Side-chain swaps in a minibinder against a bacterial short chain dehydrogenase

The target was a bacterial short chain dehydrogenase, possibly one domain of the protein: MRRHAFDGVVNNVALVRPQRLGEVVLDDLDDVLALNLHPAVQTVQALLPGMRARGWGRVVNISSLTILGMTQRTAYAAAKAALVSFARSWALELAGTGITVNAVAPGPTETALFRANNPPGSAGEKRYLASVPMGRFGKPHEIAATIELLLSDAAAFMTGQTLYVDGGASIGKLAF

The starting design was a 75-residue minibinder: MTLEELKEAARFMRQISGNDEVDVRFVPIPKGEGTYHISAPKDGRRYVMVFEFPEEIPDMKIKVSKKDVTLEPLS

Structure prediction before any mutation:
Amino acid sequence: MRRHAFDGVVNNVALVRPQRLGEVVLDDLDDVLALNLHPAVQTVQALLPGMRARGWGRVVNISSLTILGMTQRTAYAAAKAALVSFARSWALELAGTGITVNAVAPGPTETALFRANNPPGSAGEKRYLASVPMGRFGKPHEIAATIELLLSDAAAFMTGQTLYVDGGASIGKLAF
Amino acid sequence: MTLEELKEAARFMRQISGNDEVDVRFVPIPKGEGTYHISAPKDGRRYVMVFEFPEEIPDMKIKVSKKDVTLEPLS
């Protein structure tokens, strides 16, 4: 009963099935879209009546830098772009309620999974590092700091925005 | 999801909530397996992060310190 009485939600589902164009399996496309998007919609809709009643809420959708383009990410990048679009639409519908909705798009971040896939000294590490103007990867706590801000009272005038936390990876060399 | 990824999620929730103790619960969804909710209170409010695991884990309470993460099943 009380399990859905939350004031702030971070939508952080991240299912990836890498496939190159020409090899995209439509069932995988459907699965990636559903698994990344449905939980965000279901969770927010379940929490919304309580947030409206309290006149306060914070929704943060975790997107990805891949929304700016990345090979092998047809389905994943589409799902993460949809979460940005959700944040804009929901922010407009919820304007004036005391509920804000924003997105965070992290760049390459040193998680256990990232390091399992890109060990120090690997070709993968070198390719990712070359894409980051700050010359390093983000730490999980640096992403969390932005999310913490967006969840706070201090962020009351921020809604519908996408914050890139990426060491500059989204600008310059990527020519977006 | 590996144990290390669960610990990372717990550390993440501890940072955004400031609470050393966080709860994890599995929430099924109609079109698949389900998601996990990791949650904690902060300053009279409650916060949740929604994420996925490939395998079912029990509902649990997780205690997070700067050096260690301890798992305690609720059931």

The site centred on a target strand, Gly8 to Asn11, and its flanking loops. The binder's third strand paired with this stretch through backbone hydrogen bonds from Arg46, Val48 and Val50. Alongside, the binder's first helix set Phe12 and Ile16 against a largely nonpolar target surface that included Ile143, Ala144, Ile147 and Leu151. Binder Lys42 and Arg45 formed salt bridges with target Glu148 and Asp153, respectively.

All structures and binding effects described here were predicted by computation, and none was measured. Each mutant was built on and compared with the best design so far, called the template. Swaps always name binder residues.

Lys42Arg changed the second-strand lysine that paired with target Glu148. The mutant ranked about the same, so the template was retained. Arginine made the same salt bridge, suggesting that either long, positively charged side chain could serve this acidic partner.

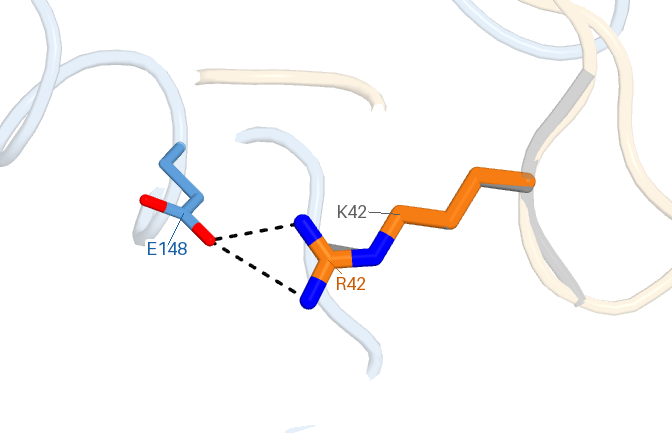
Lys42Arg is shown beside target Glu148, with the old side chain gray, the new one orange and the target blue. Only one of the repeated predictions is pictured each time, with dashes for its possible hydrogen bonds; only those that persist from model to model count as bonds in the text.

Arg46Ile + Val50Trp altered two residues of the pairing strand, where Arg46 lay against target Phe6 and Val50 against target Thr43. The result was a predicted loss. Both positions kept their backbone bonds and packing partners, while Trp50 added contact with target Met1 and a hydrogen bond to Thr43, and binder His37 met target Phe6. Extra contacts were thus no guarantee of improvement, and they did not reveal which swap was costly.

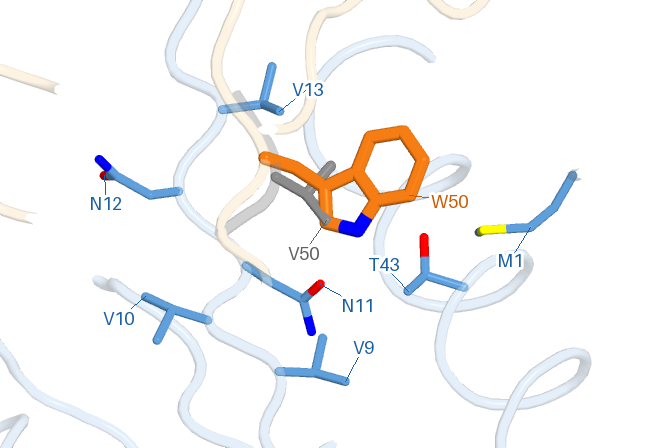
Val50Trp is shown with target Met1, Thr43 and Val9 through Val13.

In Ile16Leu + Tyr47Phe, the original isoleucine touched target Ala144, Glu148 and Leu151, and the third-strand tyrosine touched target Gly8, Trp56 and Leu151. The pair was predicted to be harmless, but was not adopted. Leucine exchanged target Leu151 for Ile147, and phenylalanine kept the tyrosine's partners. Both swaps roughly preserved size and nonpolar surface, which probably explains the tolerance.

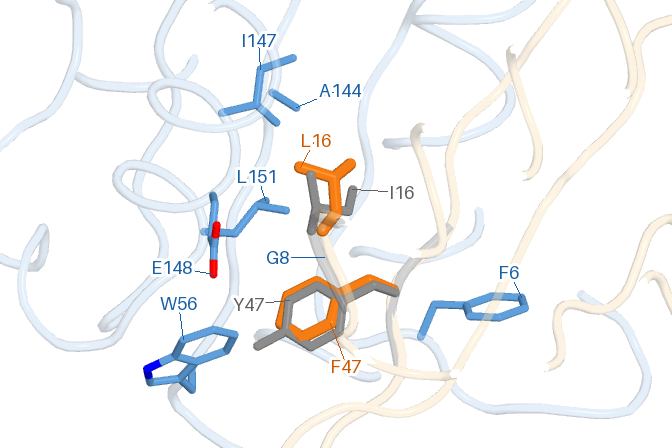
Ile16Leu + Tyr47Phe appears among target residues including Gly8, Trp56, Ala144, Ile147 and Leu151.

Glu4Leu + Ile29Val replaced a first-helix glutamate that grazed target Ala112 and a loop isoleucine resting on target Gln42. The ranking hardly moved. Leu4 settled against Ala112, while the shorter Val29 drew back from Gln42. These changes may have cancelled, or neither may have mattered much.

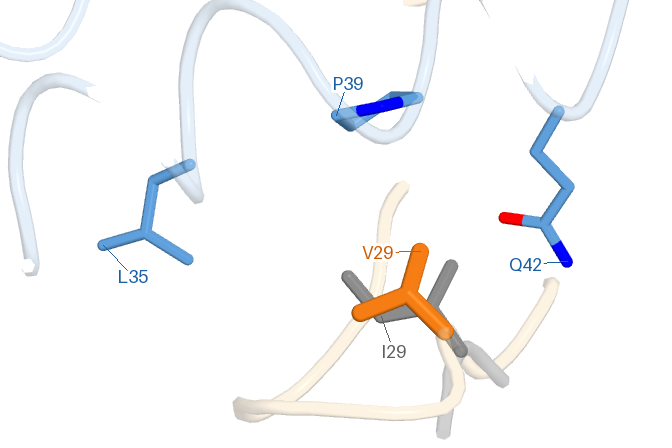
Ile29Val is shown near target Leu35, Pro39 and Gln42.

Glu5Trp changed another first-helix glutamate, one in marginal contact with target Leu113. This mutant ranked better and became the template. Tryptophan lay against target Ala112 and Leu113. The benefit could have come from covering these nonpolar residues, or simply from removing a negative charge beside them, since one swap does both.

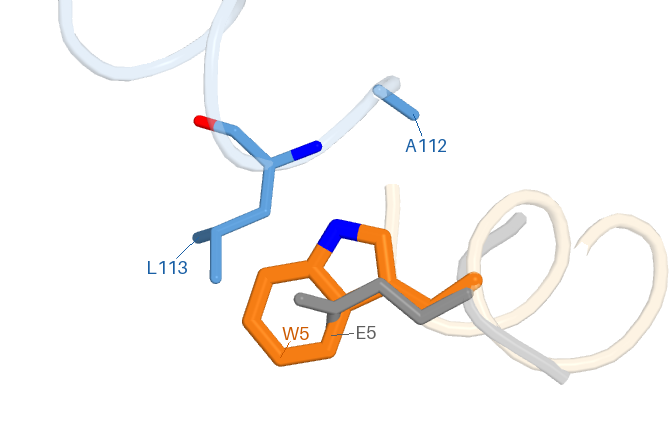
Glu5Trp is shown with target Ala112 and Leu113.

Arg45Asn + Glu52Leu acted at both ends of the pairing strand. Arg45 touched target Asp7 and Trp56 and bridged to Asp153, while Glu52, in the following loop, hydrogen-bonded to the backbone of target Ala14. A large predicted loss followed. The binder could no longer be placed reliably, so no new contacts could be read. Asparagine cannot form a salt bridge, nor a leucine side chain a hydrogen bond, and either deficit might have contributed.

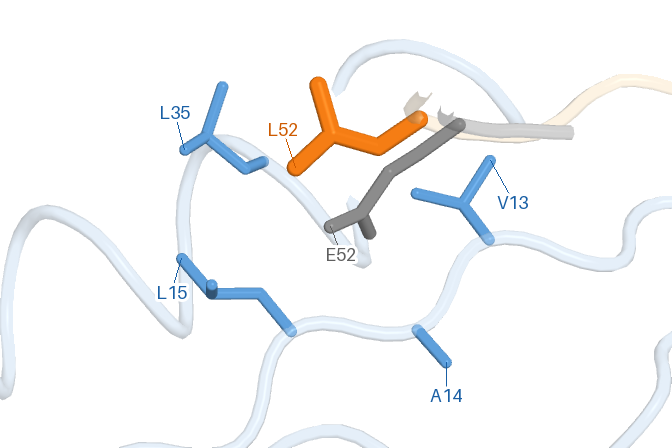
Glu52Leu is shown near target Val13, Ala14, Leu15 and Leu35.

Arg45Asn + Arg46Trp replaced the arginine paired with target Asp153 and its neighbour, which in this template touched target His4 and Phe6. The mutant ranked far worse. Trp46 preserved the old contacts and added target Arg2, but Asn45 retained only target Asp7, losing Trp56 and the salt bridge. That made position 45 the likelier cause, although neither swap was tested alone.

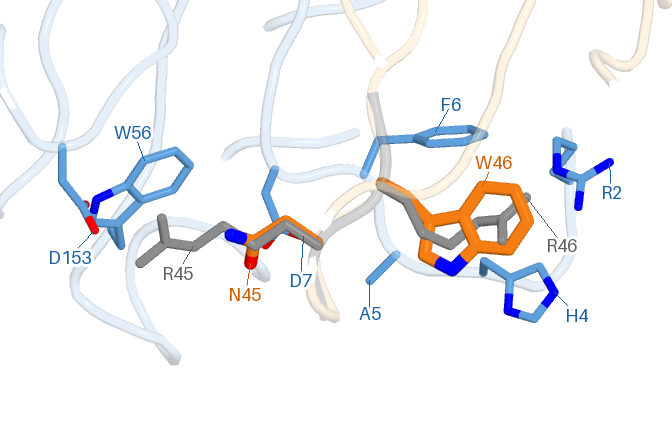
Arg45Asn + Arg46Trp appears with target residues including Arg2, Phe6, Asp7, Trp56 and Asp153.

Met49Leu changed a residue in the middle of the pairing strand, in contact with target Val10 and Asn12. It was predicted to be harmless and was not carried forward. Leucine reached both partners, so a branched nonpolar side chain seemed an adequate substitute for flexible methionine in this template.

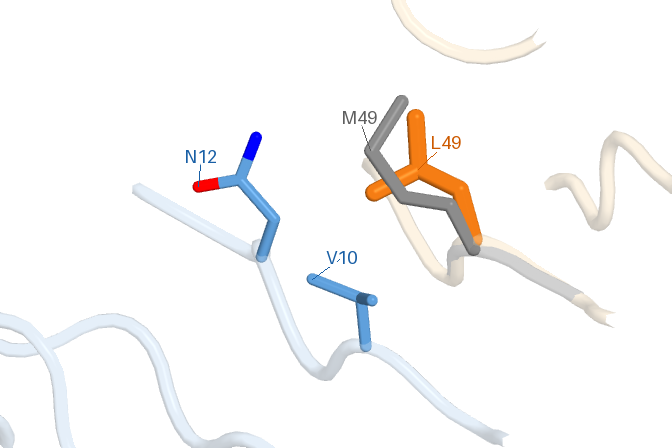
Met49Leu is shown against target Val10 and Asn12.

Pro28Thr + Phe51Lys involved two lightly engaged residues, a first-strand proline near target Gln42 and a third-strand phenylalanine near target Asn12 and Val13. Together the swaps were predicted to be harmful. Thr28 had no lasting target contact and Lys51 only brushed the old partners, though binder Glu33 gained contact with target Leu35. These small shifts left the loss unexplained.

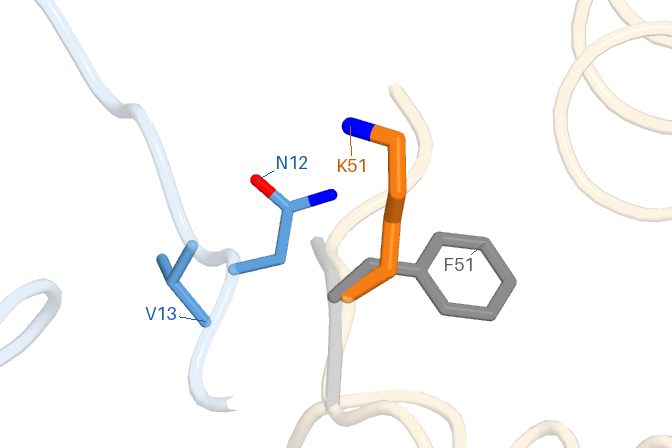
Phe51Lys is shown beside target Asn12 and Val13.

Pro28His + His37Leu replaced the same proline near target Gln42, along with a second-strand histidine that skimmed target Thr43. It ranked worse than the template. His28 found no steady partner, while Leu37 met target Met1. Both mutants lacking Pro28 had lost ground, hinting that its rigid ring helped shape the binder, but each carried a second swap.

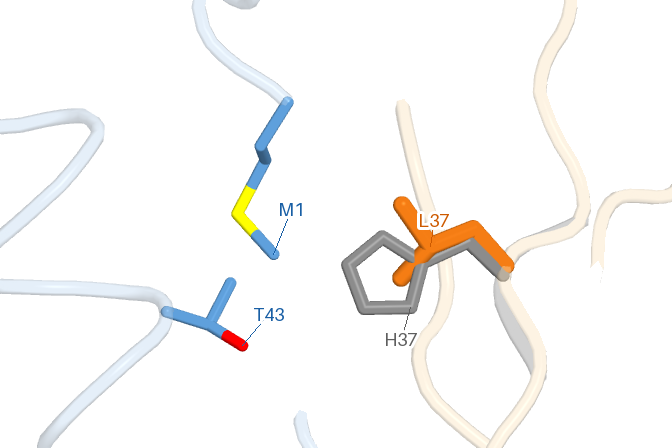
His37Leu is shown with target Met1 and Thr43.

Tyr47Phe, on its own, removed the hydroxyl from a ring then touching target Gly8 and Leu151. There was no clear predicted gain or loss. Phenylalanine held both contacts and also reached target Trp56, which suggested that the ring supplied the packing and the hydroxyl was dispensable.

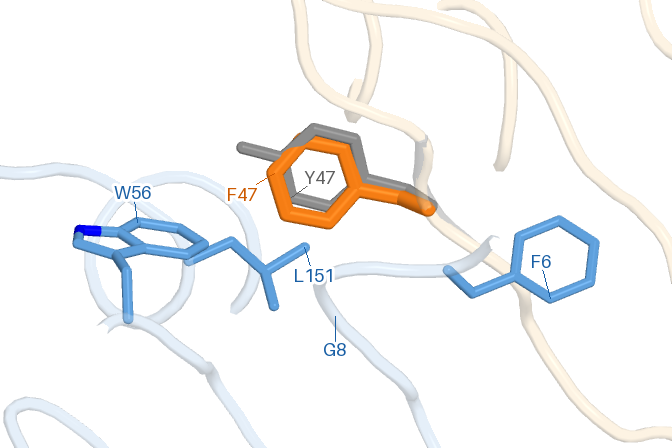
Tyr47Phe is shown among target Phe6, Gly8, Trp56 and Leu151.

Arg45Phe + Glu52Ser exchanged the arginine that engaged target Asp7, Trp56 and Asp153, and the glutamate bonded to target Ala14. The combination was predicted to be very harmful, and no dependable arrangement of the complex emerged. An aromatic ring and a short polar side chain apparently could not stand in for the two long, charged ones. Every mutant lacking Arg45 had ranked far worse, whereas Glu52 had never been changed without it.

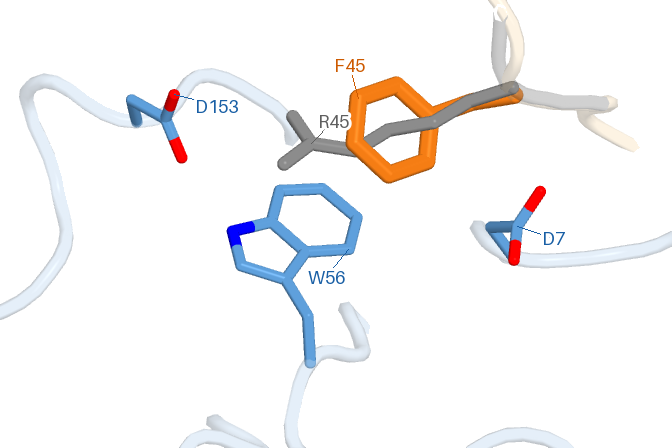
Arg45Phe is shown near target Asp7, Trp56 and Asp153.

Trp5Gln + Ile29Ala removed the tryptophan lying on target Ala112 and Leu113 and shortened a loop residue that by then scarcely reached target Gln42. The mutant ranked level with the template, which kept Trp5. Gln5 only grazed Leu113, and Ala29 had no regular partner. Since the tryptophan's packing could go at little apparent cost, the earlier gain may have owed more to removing glutamate, though the second swap clouded the comparison.

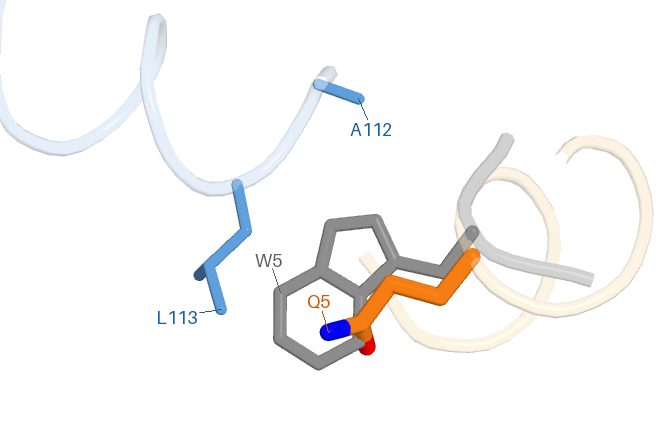
Trp5Gln is shown beside target Ala112 and Leu113.

Ile29Val + Tyr47Phe trimmed the loop residue near target Gln42 and the ring resting on target Gly8 and Leu151. The predicted effect was neutral. Val29 lightly touched target Pro39 and Gln42, and Phe47 again added target Trp56. With valine and alanine both tolerated, position 29 appeared to contribute little.

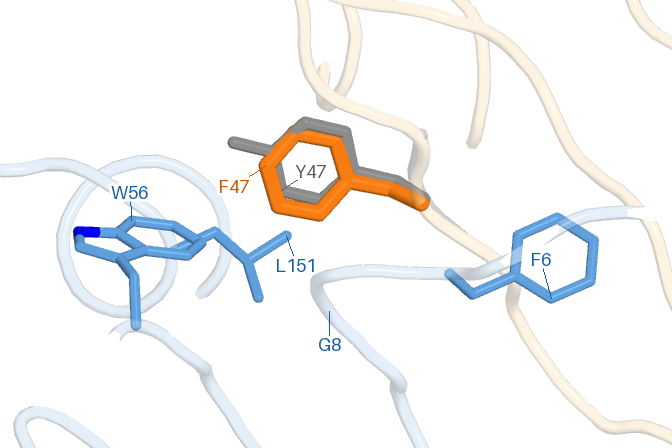
Tyr47Phe appears with target Phe6, Gly8, Trp56 and Leu151.

Phe51Ile replaced the ring at the fringe of target Asn12 and Val13. The ranking stayed about where it was. Isoleucine, whose branched shape generally suits strands, made firmer contact with Asn12, but nonpolar packing against this polar residue seemed to offer little.

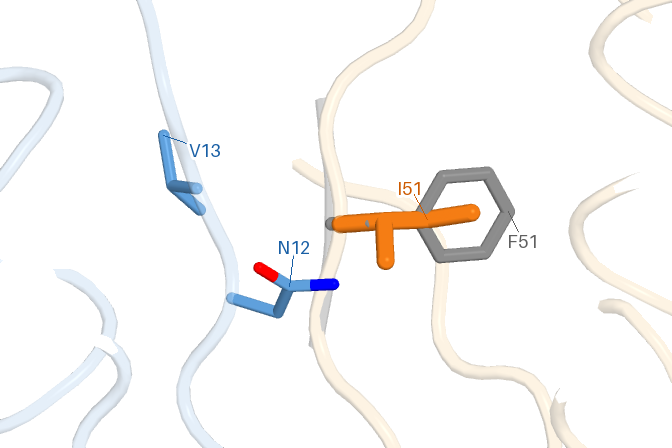
Phe51Ile is shown next to target Asn12 and Val13.

Tyr47Phe + Phe51Asn changed both aromatic residues of the pairing strand, one on target Gly8 and Leu151, the other just reaching target Asn12 and Val13. This brought a predicted gain, and both swaps joined Trp5 in the template. Phe47 added target Asp7 and Trp56, Asn51 hydrogen-bonded to target Asn12, and binder Val50 gained a backbone bond with target Val13. Meanwhile, binder Trp5 and Ile16 lost contact with target Ala112 and Leu151, respectively.

Tyr47Phe alone had been neutral on the same template, so the comparison pointed to Asn51, by itself or in concert with Phe47. A short amide can both donate and accept hydrogen bonds. It plausibly matched target Asn12 better than phenylalanine, isoleucine or lysine had, and helped the strand pairing extend.

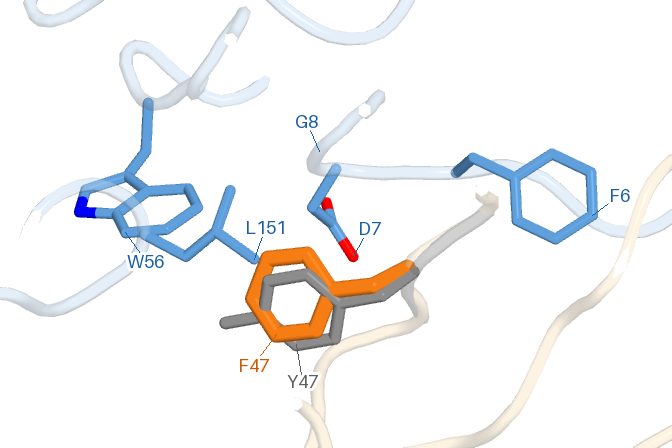
Tyr47Phe is shown with target Phe6, Asp7, Gly8, Trp56 and Leu151.

Ile16Leu + Pro41Glu altered the helix residue now touching target Ile147 and a second-strand proline with no consistent target contact. The mutant ranked far worse. Leu16 reached target Ala144, Ile147, Glu148 and Leu151, while Glu41 found no partner and binder Ile29 left target Pro39. The contacts did not account for so large a loss. Leucine had been tolerated in an earlier mutant, so suspicion fell on Pro41Glu, perhaps through a change in the binder's own shape.

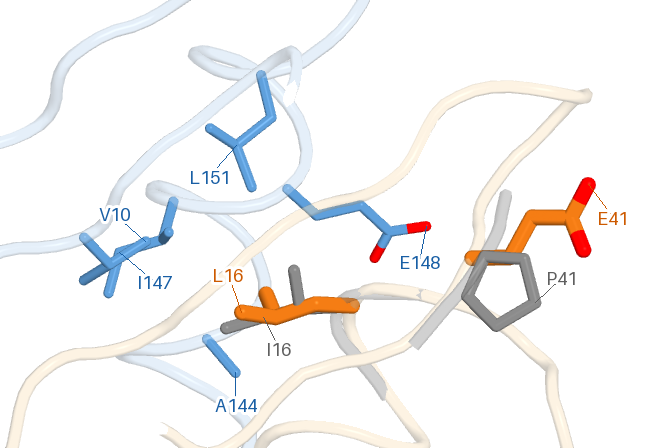
Ile16Leu + Pro41Glu is shown with target Val10, Ala144, Ile147, Glu148 and Leu151.

Met49Leu + Glu55Asp changed the methionine lying on target Val10 and Asn12 and shortened a loop glutamate that had no steady target partner. The predicted loss was large, and the template stood. Leu49 kept both contacts and Asp55 made none that lasted, so the interface offered no explanation. The earlier neutrality of Met49Leu implicated Glu55Asp or the combination, with the caveat that the template had since changed.

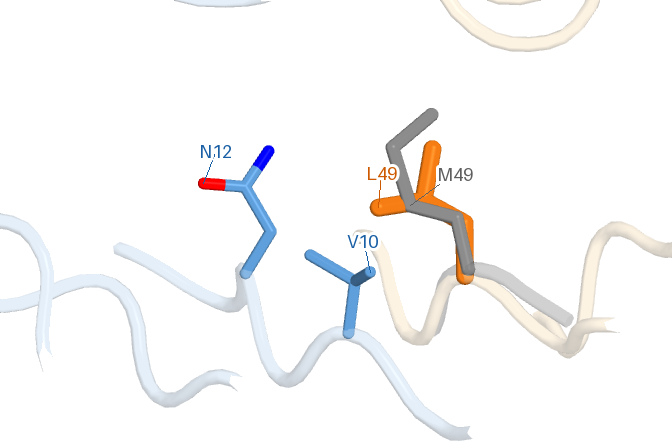
Met49Leu appears beside target Val10 and Asn12.

The best design overall carried Glu5Trp + Tyr47Phe + Phe51Asn. It ranked far better than the start, and its interface was predicted with confidence.

Its sequence was: MTLEWLKEAARFMRQISGNDEVDVRFVPIPKGEGTYHISAPKDGRRFVMVNEFPEEIPDMKIKVSKKDVTLEPLS

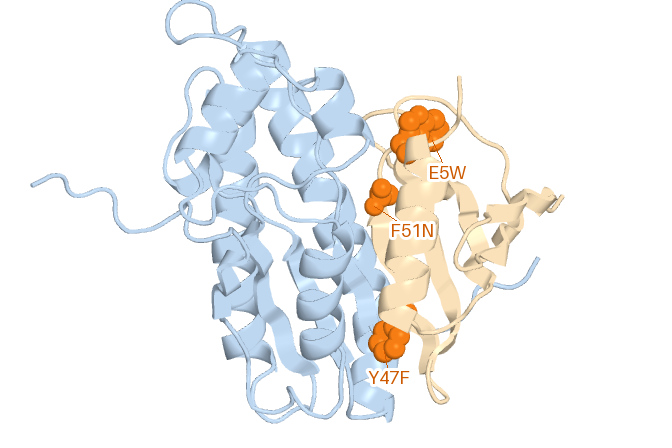
The whole final complex is shown with the target pale blue, the binder pale orange and the side chains that differ from the start as orange spheres.

For this target, the predictions favored a binder strand whose positions 46, 48 and 50 paired with the target backbone from Asp7 to Val13. Along that strand they favored arginine at 45 for target Trp56 and Asp153, an aromatic ring at 47 for target Gly8 and Leu151, a nonpolar side chain at 49 for target Val10, and asparagine at 51 for target Asn12. Binder Glu52 completed the run by bonding to target Ala14, and either lysine or arginine at 42 served target Glu148.

On the binder's helix, the favored design kept nonpolar Phe12 and Ile16 against the surface around target Ile147, with Glu8 and Gln15 bonded to the backbone of target Ala112 and His141. Of these four, only Ile16 was ever varied. An uncharged residue appeared preferable to glutamate at position 5.

The predictions weighed most consistently against replacing binder Arg45. On the less certain evidence of paired swaps, they also discouraged combining Ile46 with a bulky Trp50, and disturbing binder Pro28, Pro41 or Glu55, even though those three residues had little or no contact with the target.